# A minibinder against a PaaI family thioesterase

The target is a PaaI family thioesterase from a Rhodocyclaceae bacterium.

Target sequence: MHLIRASMPVIEHGRTEIHVPHWDGVEQQHGFVHGGVVGMIADSAAGYAAMTVVPATASVLTVEYKMNLVAPADGEKLIARGSVLRPGRTLIVTRAEVFAVTDTRETLCALMQQTIMVMHGKAEK

Starting binder sequence: SVEELEAEIRQAMIARLEENGVDPASVPFEFRLRYRDEELTPDLTASLYKIMDSVVDEIIAAQ

A model of the two together, with the target as the first chain:
């Protein structure tokens, strides 16, 4: 998974934001951002949000997700907002919302809900 | 403090990029920690380093 020219202006308890500018390297043929990039930043934002609510000794593993692509990723940048919906010792439910931004307008283009398993007691490399 | 932790993480990211042959100036990465100073525990600090390590892994892989 690759973050190209991304930034993370929000990292807080159970919530992250990933911002990606619209540039040639993320475009598909008609000038929209690739659906693969949309999915990648949604997954990363939710995963990083989950990492903020588990012990540092634990690891996280996505065990299922569903993504809805609900509008074209057409804007000057994308914002993925990841949040923990349900924290837990063993299972965490997260959501990511991806917005296409033009000027001051944000348009929802994707939703993702994930179930993340918390792996306790694993040796860390 | 949060500002000190941010600076320390940024330096660690720069060091990893250089160790992997990536010029840090060619791949600027902005981030901001939204925590209060009293929230910073050793455990949270370690988690934040792990998040930033994952970001660096992705930057390196994109090269």
């Amino acid at each position: 998974m690759h973050l190209i020219r991304a930034s993370m202006p929000v990292i807080e308890h159970g919530r992250t934001e990933i911002h990606v500018p619209h540039w040639d390297g993320v475009e598909q043929q008609h000038g929209f951002v690739h659906g693969g990039v949309v999915g990648m930043i949604a997954d990363s934002a939710a995963g990083y949000a989950a990492m903020t609510v588990v012990p540092a000794t634990a690891s996280v593993l996505t065990v299922e997700y569903k993504m809805n692509l609900v509008a074209p990723a057409d804007g000057e940048k994308l914002i993925a907002r990841g949040s923990v919906l349900r924290p837990g010792r063993t299972l965490i439910v997260t959501r990511a919302e991806v917005f296409a931004v033009t000027d001051t307008r944000e348009t929802l283009c994707a939703l993702m809900q994930q179930t993340i398993m918390v792996m306790h007691g694993k040796a860390e490399k | 403090s949060v500002e000190e932790l941010e600076a320390e993480i940024r330096q660690a990211m720069i060091a990893r990029l250089e160790e992997n042959g990536v010029d840090p100036a060619s791949v600027p990465f902005e981030f901001r920690l939204r925590y209060r100073d009293e929230e910073l525990t050793p455990d949270l600090t370690a988690s934040l380093y792990k998040i930033m390590d994952s970001v660096v892994d992705e930057i390196i892989a994109a090269q």

All structures and outcomes here are computed predictions, not measurements.

## Helix 2 and the target's Ala56 loop

Step 1 makes Phe29→Ala, Lys50→Gln and Glu58→Arg in the starting binder, the first parent sequence. Phe29, in the binder's loop, lies against target Ala6, Ser7 and Met8. In helix 2, Lys50 touches target Met51, Ala56 and Glu124 and hydrogen-bonds to the backbone of target Ala56 and Ala58, while Glu58 touches target Leu3 and hydrogen-bonds to target Tyr48. The variant is predicted to be a far worse binder than the parent sequence. Ala29 loses contact, Gln50 reaches only target Ala56, and Arg58 just grazes target Met40. Any of these losses could be responsible.

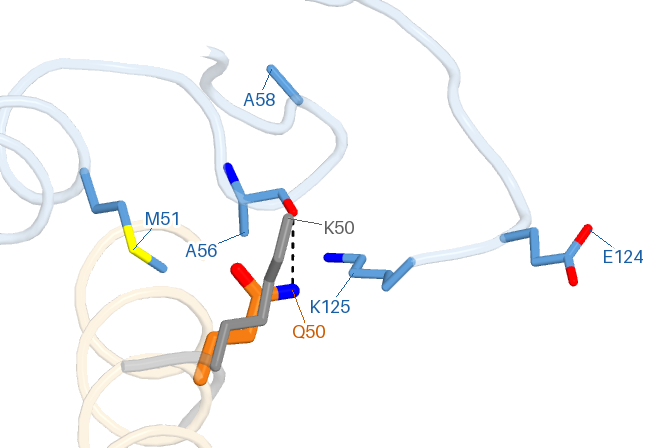
Lys50→Gln near target Met51, Ala56, Ala58 and Glu124, with the old side chain gray, the new one orange and the target's residues blue. Here and below, any dashes link polar atoms that lie close in one sampled model; only those that persist from model to model count as bonds in the text.

Step 2 pairs Ser47→Gly with Lys50→Ile. Ser47, in helix 2, brushes target Met51 and Val54 through Ala56. Consider this pair, which is predicted to worsen binding. Both new residues reach only target Ala56. Isoleucine has no amino group to offer backbone carbonyls, and glycine may loosen the helix.

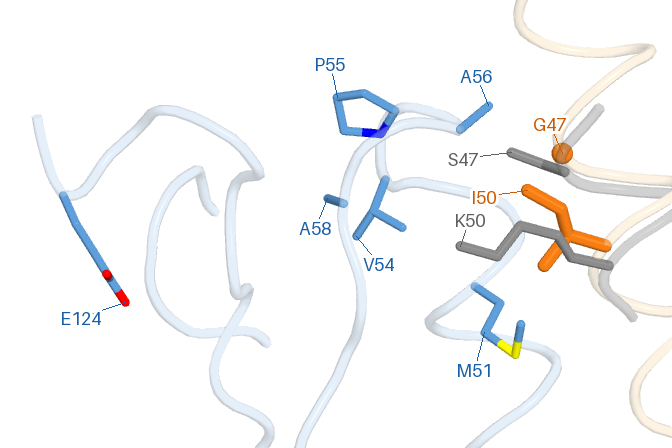
Lys50→Ile and Ser47→Gly near target Met51, Pro55, Ala56 and Ala58.

Step 3 combines Tyr35→Asn, Lys50→Leu and Ala61→Arg. The loop's Tyr35 rests on target Glu12 and His13 and hydrogen-bonds to the latter's backbone; Ala61 makes no lasting contact. Predicted binding deteriorates sharply. Asn35 loses target His13, Leu50 loses the lysine's hydrogen bonds, and Arg61 touches nothing steadily. Binder Ser54 and Val55 also leave target Tyr48, suggesting that the helix shifts.

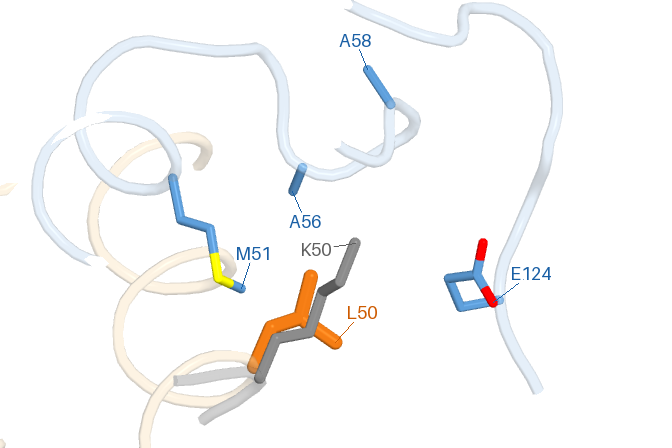
Lys50→Leu near target Met51, Ala56, Ala58 and Glu124.

## The binder's loop and the target's N-terminal stretch

Step 4 makes the loop edits Pro28→Gly and Glu30→Thr. Pro28 has no stable contact, and Glu30 pairs backbone to backbone with target Met8. Relative to the parent sequence, the edits make the predicted interaction stronger, and both are carried forward. Thr30 keeps the pairing, Gly28 skims target Arg5 and Ala6, and binder Glu58 gains a hydrogen bond to target Ser44. Glycine may let the loop settle, and threonine suits an extended backbone, but their effects cannot be separated.

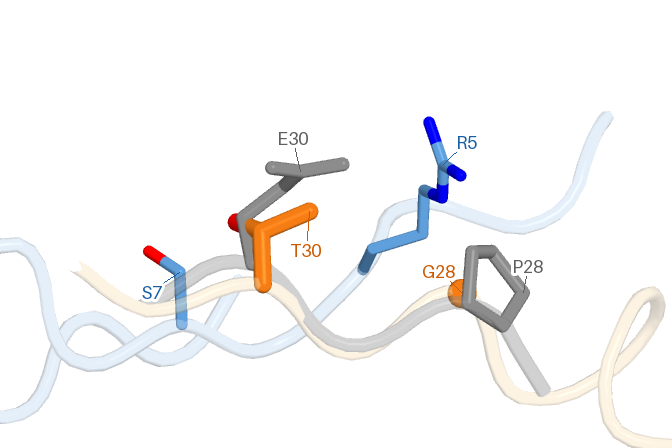
Glu30→Thr and Pro28→Gly near target Arg5 and Ser7.

Step 5 tries Phe31→Met and Val55→Ile. The loop's Phe31 covers target Met8 and Ile11, and Val55 in helix 2 leans on target Tyr48. Here is how the variant fares: it is predicted to bind worse. Met31 keeps only target Ile11, while Ile55 adds target Met8. A flexible chain probably covers this hydrophobic patch less well than a flat ring.

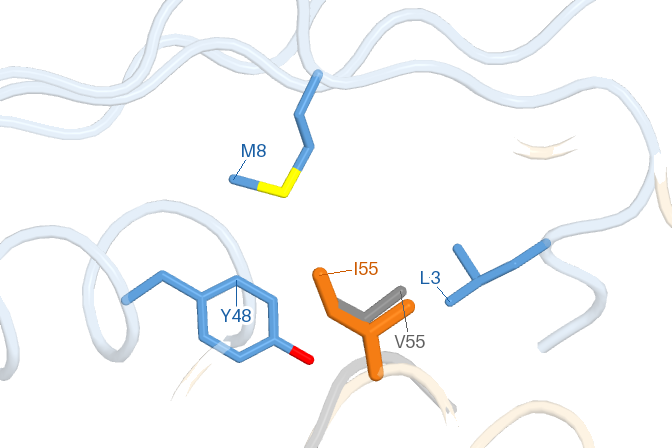
Val55→Ile near target Leu3, Met8 and Tyr48.

Step 6 replaces the lightly contacting glycine, Gly28→Gln, and adds Ser47→Asp. In this parent sequence, Ser47 hydrogen-bonds to the backbone of target Ala56. Swapping these in is expected to leave a weaker binder. Gln28 makes a backbone bond with target Ile4, but Asp47 merely touches target Ala56. The lost hydrogen bond, or a charge beside a largely nonpolar patch, may outweigh the gain.

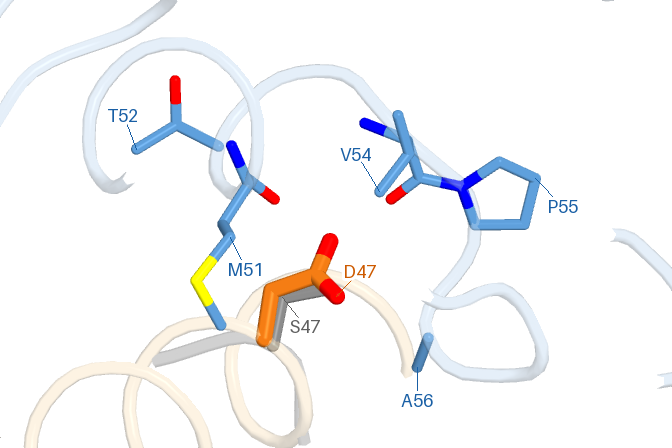
Ser47→Asp near target Met51, Thr52, Pro55 and Ala56.

Step 7 makes Tyr35→Ile, at the contact with target Glu12 and His13, and Ser54→His, where helix 2 meets target Tyr48. Against this target, the variant is a far worse predicted binder. His54 adds target Met51, but Ile35 loses target His13, and binder Phe29 lifts off its patch. Like asparagine, isoleucine probably cannot reproduce tyrosine's reach and hydrogen bonding.

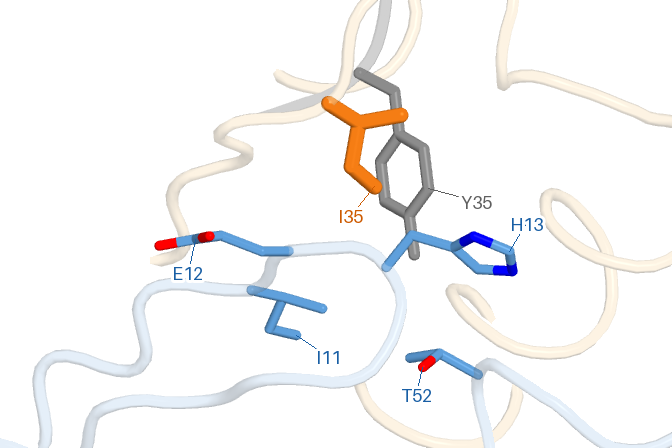
Tyr35→Ile near target Ile11, Glu12, His13 and Thr52.

## Helix 2 along the target's helix, and the loop beside it

Step 8 combines Met13→Leu, away from the interface in helix 1, with Ser47→Met, at the hydrogen bond to target Ala56. This pair tends to leave predicted binding alone and is not kept. Leu13 stays clear of the target, while Met47 spreads over target Met51, Thr52 and Ala56, apparently an even trade of a hydrogen bond for packing.

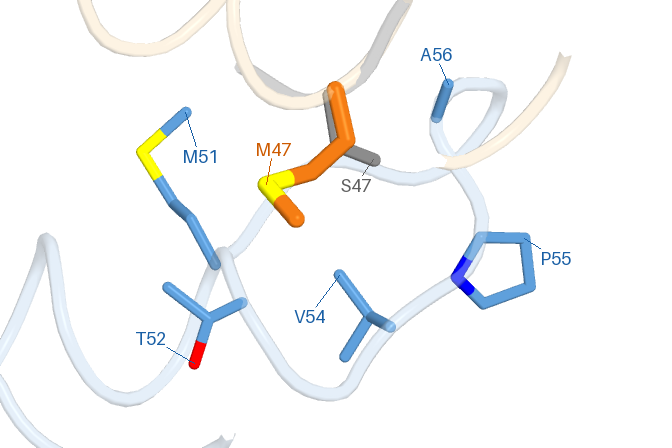
Ser47→Met near target Met51, Thr52 and Ala56.

Step 9 makes Glu18→Arg, Ala46→Arg and Glu58→His. Glu18 has no regular contact, Ala46 grazes target Ala56, and Glu58 hydrogen-bonds to target Ser44 and Tyr48. Computed binding remains comparable, and the parent sequence stands. The arginines add no contacts. His58 gives up the hydrogen bonds and touches target Met1, while binder Ser54 now bonds to target Tyr48, which may compensate.

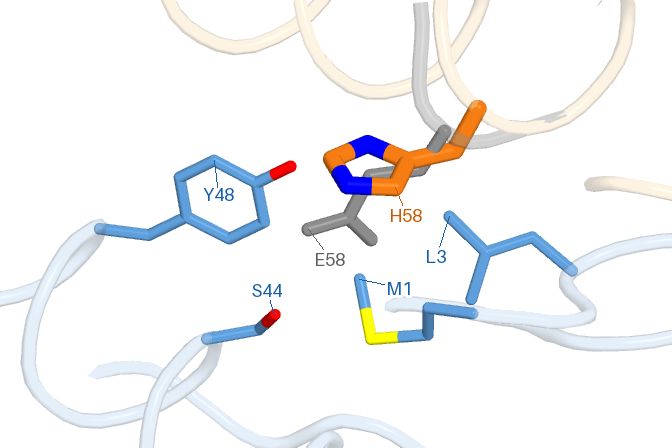
Glu58→His near target Met1, Leu3, Ser44 and Tyr48.

Step 10 tries Phe29→Ile, Leu33→Lys and Lys50→Arg. The old residues touch target Ala6 through Met8, Ile11, and Ala56 and Ala58, respectively. The edits make the modelled interaction much weaker than the parent sequence's. No reliable placement of the binder emerges, so contacts cannot explain the result. A charge against hydrophobic target Ile11 is one plausible cost.

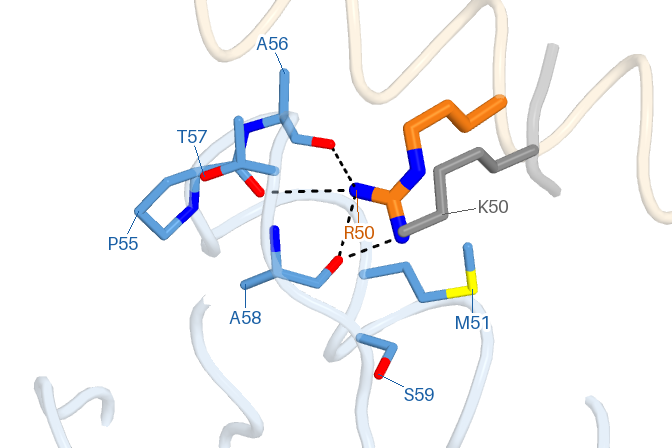
Lys50→Arg near target Met51, Ala56, Ala58 and Ser59.

Step 11 brings together Phe31→Met, over target Met8 and Ile11, and Ser47→Met, beside target Ala56. This variant is predicted to bind worse. Met47 packs as in step 8, but Met31 again loses target Met8, and binder Tyr35 leaves target His13. Since step 8 tolerated Met47, suspicion falls on Met31.

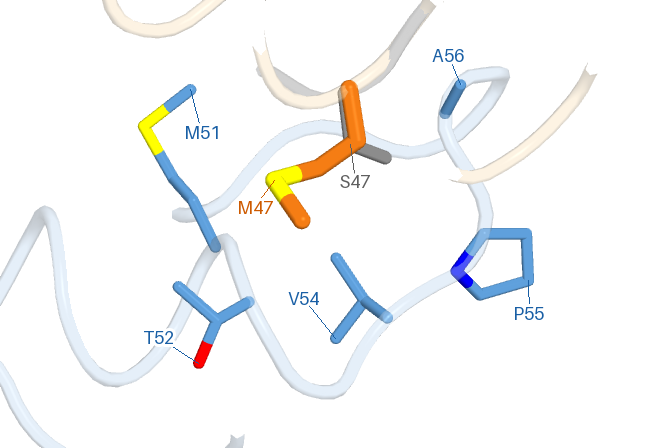
Ser47→Met near target Met51, Thr52, Val54 and Ala56.

Step 12 makes Gly28→Arg, Phe29→Leu and Phe31→Tyr, where the loop runs along target Arg5 through Met8 and Ile11. Introducing these is expected to leave a much weaker binder. Tyr31 keeps its predecessor's contacts, but Arg28 only skims target Ile4 through Ser7, and Leu29 loses its hold. The missing ring at 29 is a likely contributor.

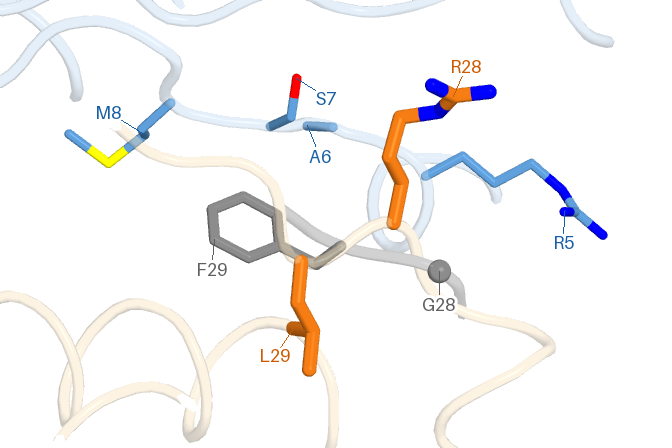
Gly28→Arg and Phe29→Leu near target Arg5, Ala6, Ser7 and Met8.

Step 13 combines Glu8→Ala, Ser47→Met and Ile51→Leu. Glu8 lies off the interface in helix 1, Ser47 bonds to target Ala56, and Ile51 sits against target Tyr48 and Met51. The variant is a better predicted binder and becomes the parent sequence. Met47 again covers target Met51, Thr52 and Ala56, Leu51 keeps the isoleucine's partners, and Ala8 makes no contact. The contacts alone do not explain the gain. Leucine may fit better beside Met47, and both leucine and alanine favor helices.

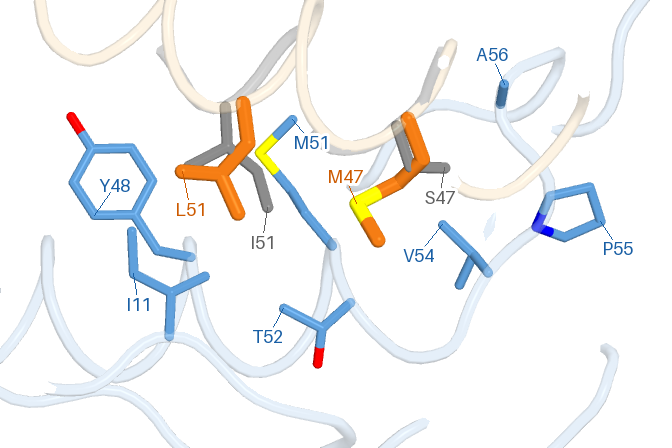
Ser47→Met and Ile51→Leu near target Tyr48, Met51, Thr52 and Ala56.

## Around target Met8, Tyr48 and Met51

Step 14 repeats Phe31→Met and Val55→Ile on the new parent sequence, where Phe31 still covers target Met8 and Ile11 and Val55 meets target Tyr48. The pair again tends to worsen predicted binding. Target Met8 loses the binder's residue 31 and gains Ile55, as before, so the revised helix does not seem to make up for the ring.

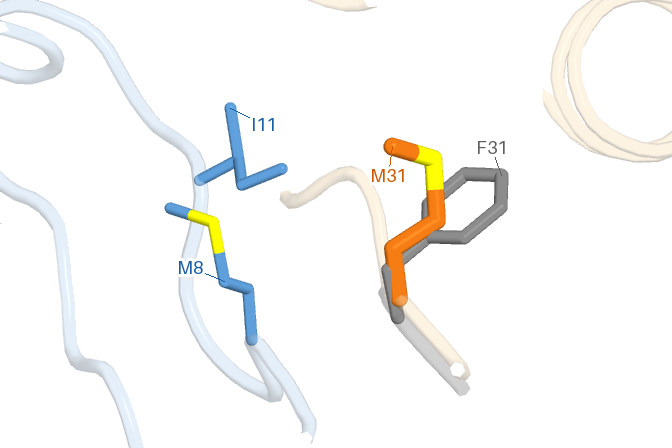
Phe31→Met near target Met8 and Ile11.

Step 15 makes Ser54→Val and Val55→Ile. Ser54 now only brushes target Tyr48 and Met51, and Val55 rests on target Tyr48. Predicted binding deteriorates. Val54 settles on target Met51 and Ile55 stays on target Tyr48, but binder Glu58 loses its bond to target Ser44. The added bulk may nudge the helix out of position.

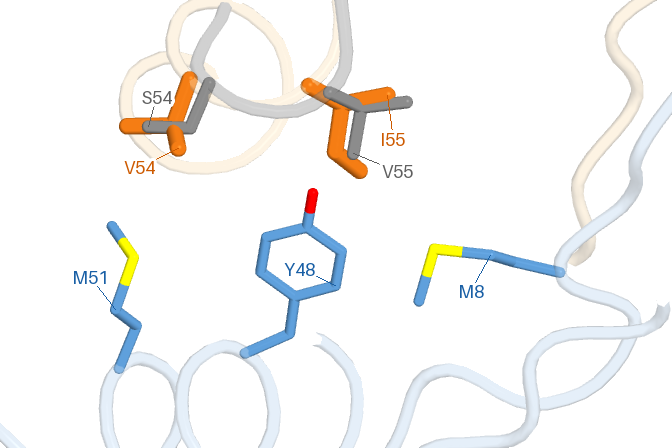
Val55→Ile and Ser54→Val near target Met8, Tyr48 and Met51.

Step 16 tries Phe31→Met, Ser54→Val and Glu58→His. Phe31 and Ser54 sit as before, while Glu58 touches target Leu3 and bonds to target Ser44 and Tyr48. Relative to the parent sequence, the computed interaction is weaker. Met31 loses target Met8, Val54 meets target Met51, and His58 retains only target Tyr48. Step 9 tolerated His58, so the other edits are likelier causes.

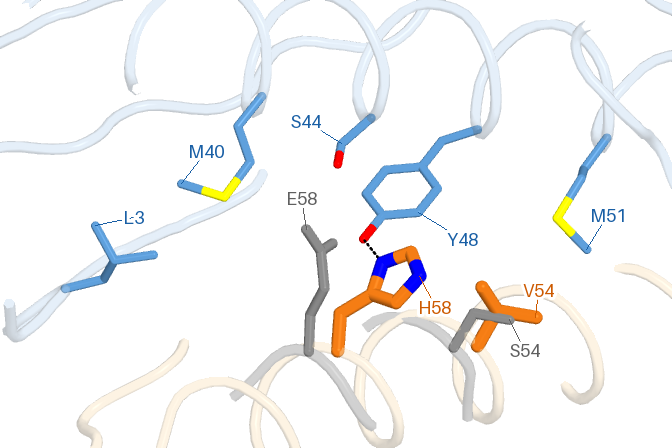
Glu58→His and Ser54→Val near target Leu3, Ser44, Tyr48 and Met51.

Step 17 makes Leu51→Arg and Ser54→Ile, both facing target Tyr48 and Met51, the leucine closely and the serine loosely. This variant is predicted to bind far worse. Its position on the target is too uncertain to read contacts from. Burying arginine's charge in a hydrophobic patch is probably costly, and isoleucine may add crowding.

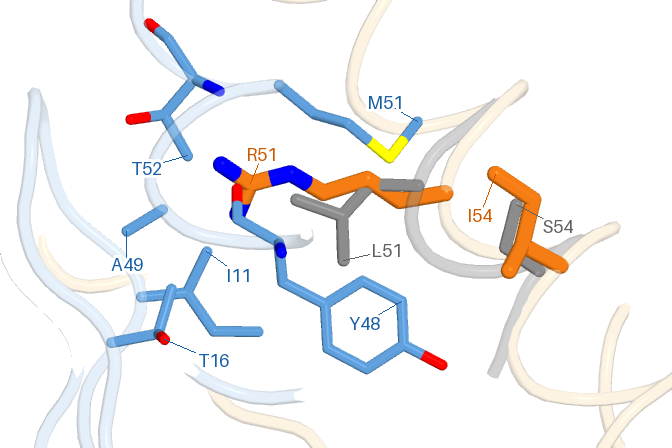
Leu51→Arg and Ser54→Ile, with the variant laid onto the parent sequence's pose, near target Ile11, Tyr48, Met51 and Thr52.

Step 18 pairs Phe31→His, over target Met8 and Ile11, with Ser54→His, near target Tyr48 and Met51. Swapping these in leaves a weaker predicted binder. His54 rests on target Met51, but His31 hardly reaches either of its partners. A smaller, polar ring seems a poor cover for them.

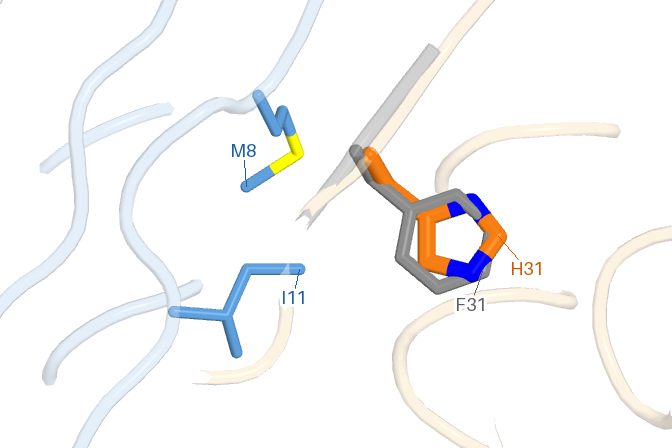
Phe31→His near target Met8 and Ile11.

Step 19 makes Gly28→Ala and Phe29→Ile, where the glycine skims target Arg5 and Ala6 and the ring lies on target Ala6 through Met8. The variant is a worse predicted binder than the parent sequence. Ala28 touches target Arg5, but Ile29 loses contact and binder Val27 loses its backbone bond to target Arg5. The loop may depend on the ring, glycine's flexibility, or both.

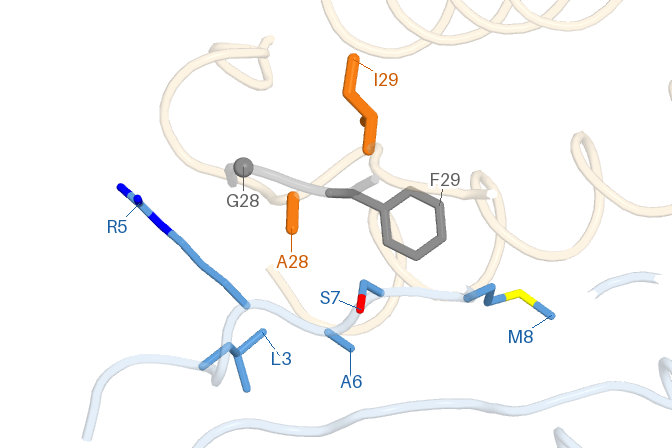
Phe29→Ile and Gly28→Ala near target Arg5, Ala6, Ser7 and Met8.

## The whole interface

The best design comes from step 13 and carries Glu8→Ala, Pro28→Gly, Glu30→Thr, Ser47→Met and Ile51→Leu. It is predicted to bind better than the starting design, with a confidently modelled interface.

Final binder sequence: SVEELEAAIRQAMIARLEENGVDPASVGFTFRLRYRDEELTPDLTAMLYKLMDSVVDEIIAAQ

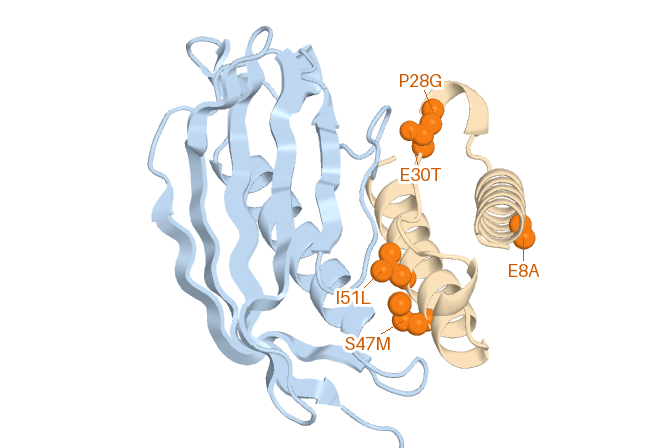
The final complex, with the target pale blue, the binder pale orange and the side chains that differ from the start as orange spheres.

The predictions favor an extended binder loop whose backbone, at positions 27, 30, 32 and 34, pairs with target Arg5, Met8 and Ile11. They favor flexible Gly28 with Thr30, phenylalanines at 29 and 31 around target Met8, hydrophobic Leu33 on target Ile11, and Tyr35 reaching target His13.

In helix 2, they favor Lys50 bonding to the backbone of target Ala56 and Ala58, nonpolar Met47 and Leu51 around target Met51, and compact Ser54 and Val55 near target Tyr48. Glu58 supplies hydrogen bonds to target Ser44 and Tyr48, though histidine can be tolerated there.

Every step combines edits, so preferences at single positions remain inferences. With that caution, the predictions argue against removing the loop's aromatic rings, replacing Lys50, enlarging positions 54 and 55, or putting charges at 33, 47 and 51.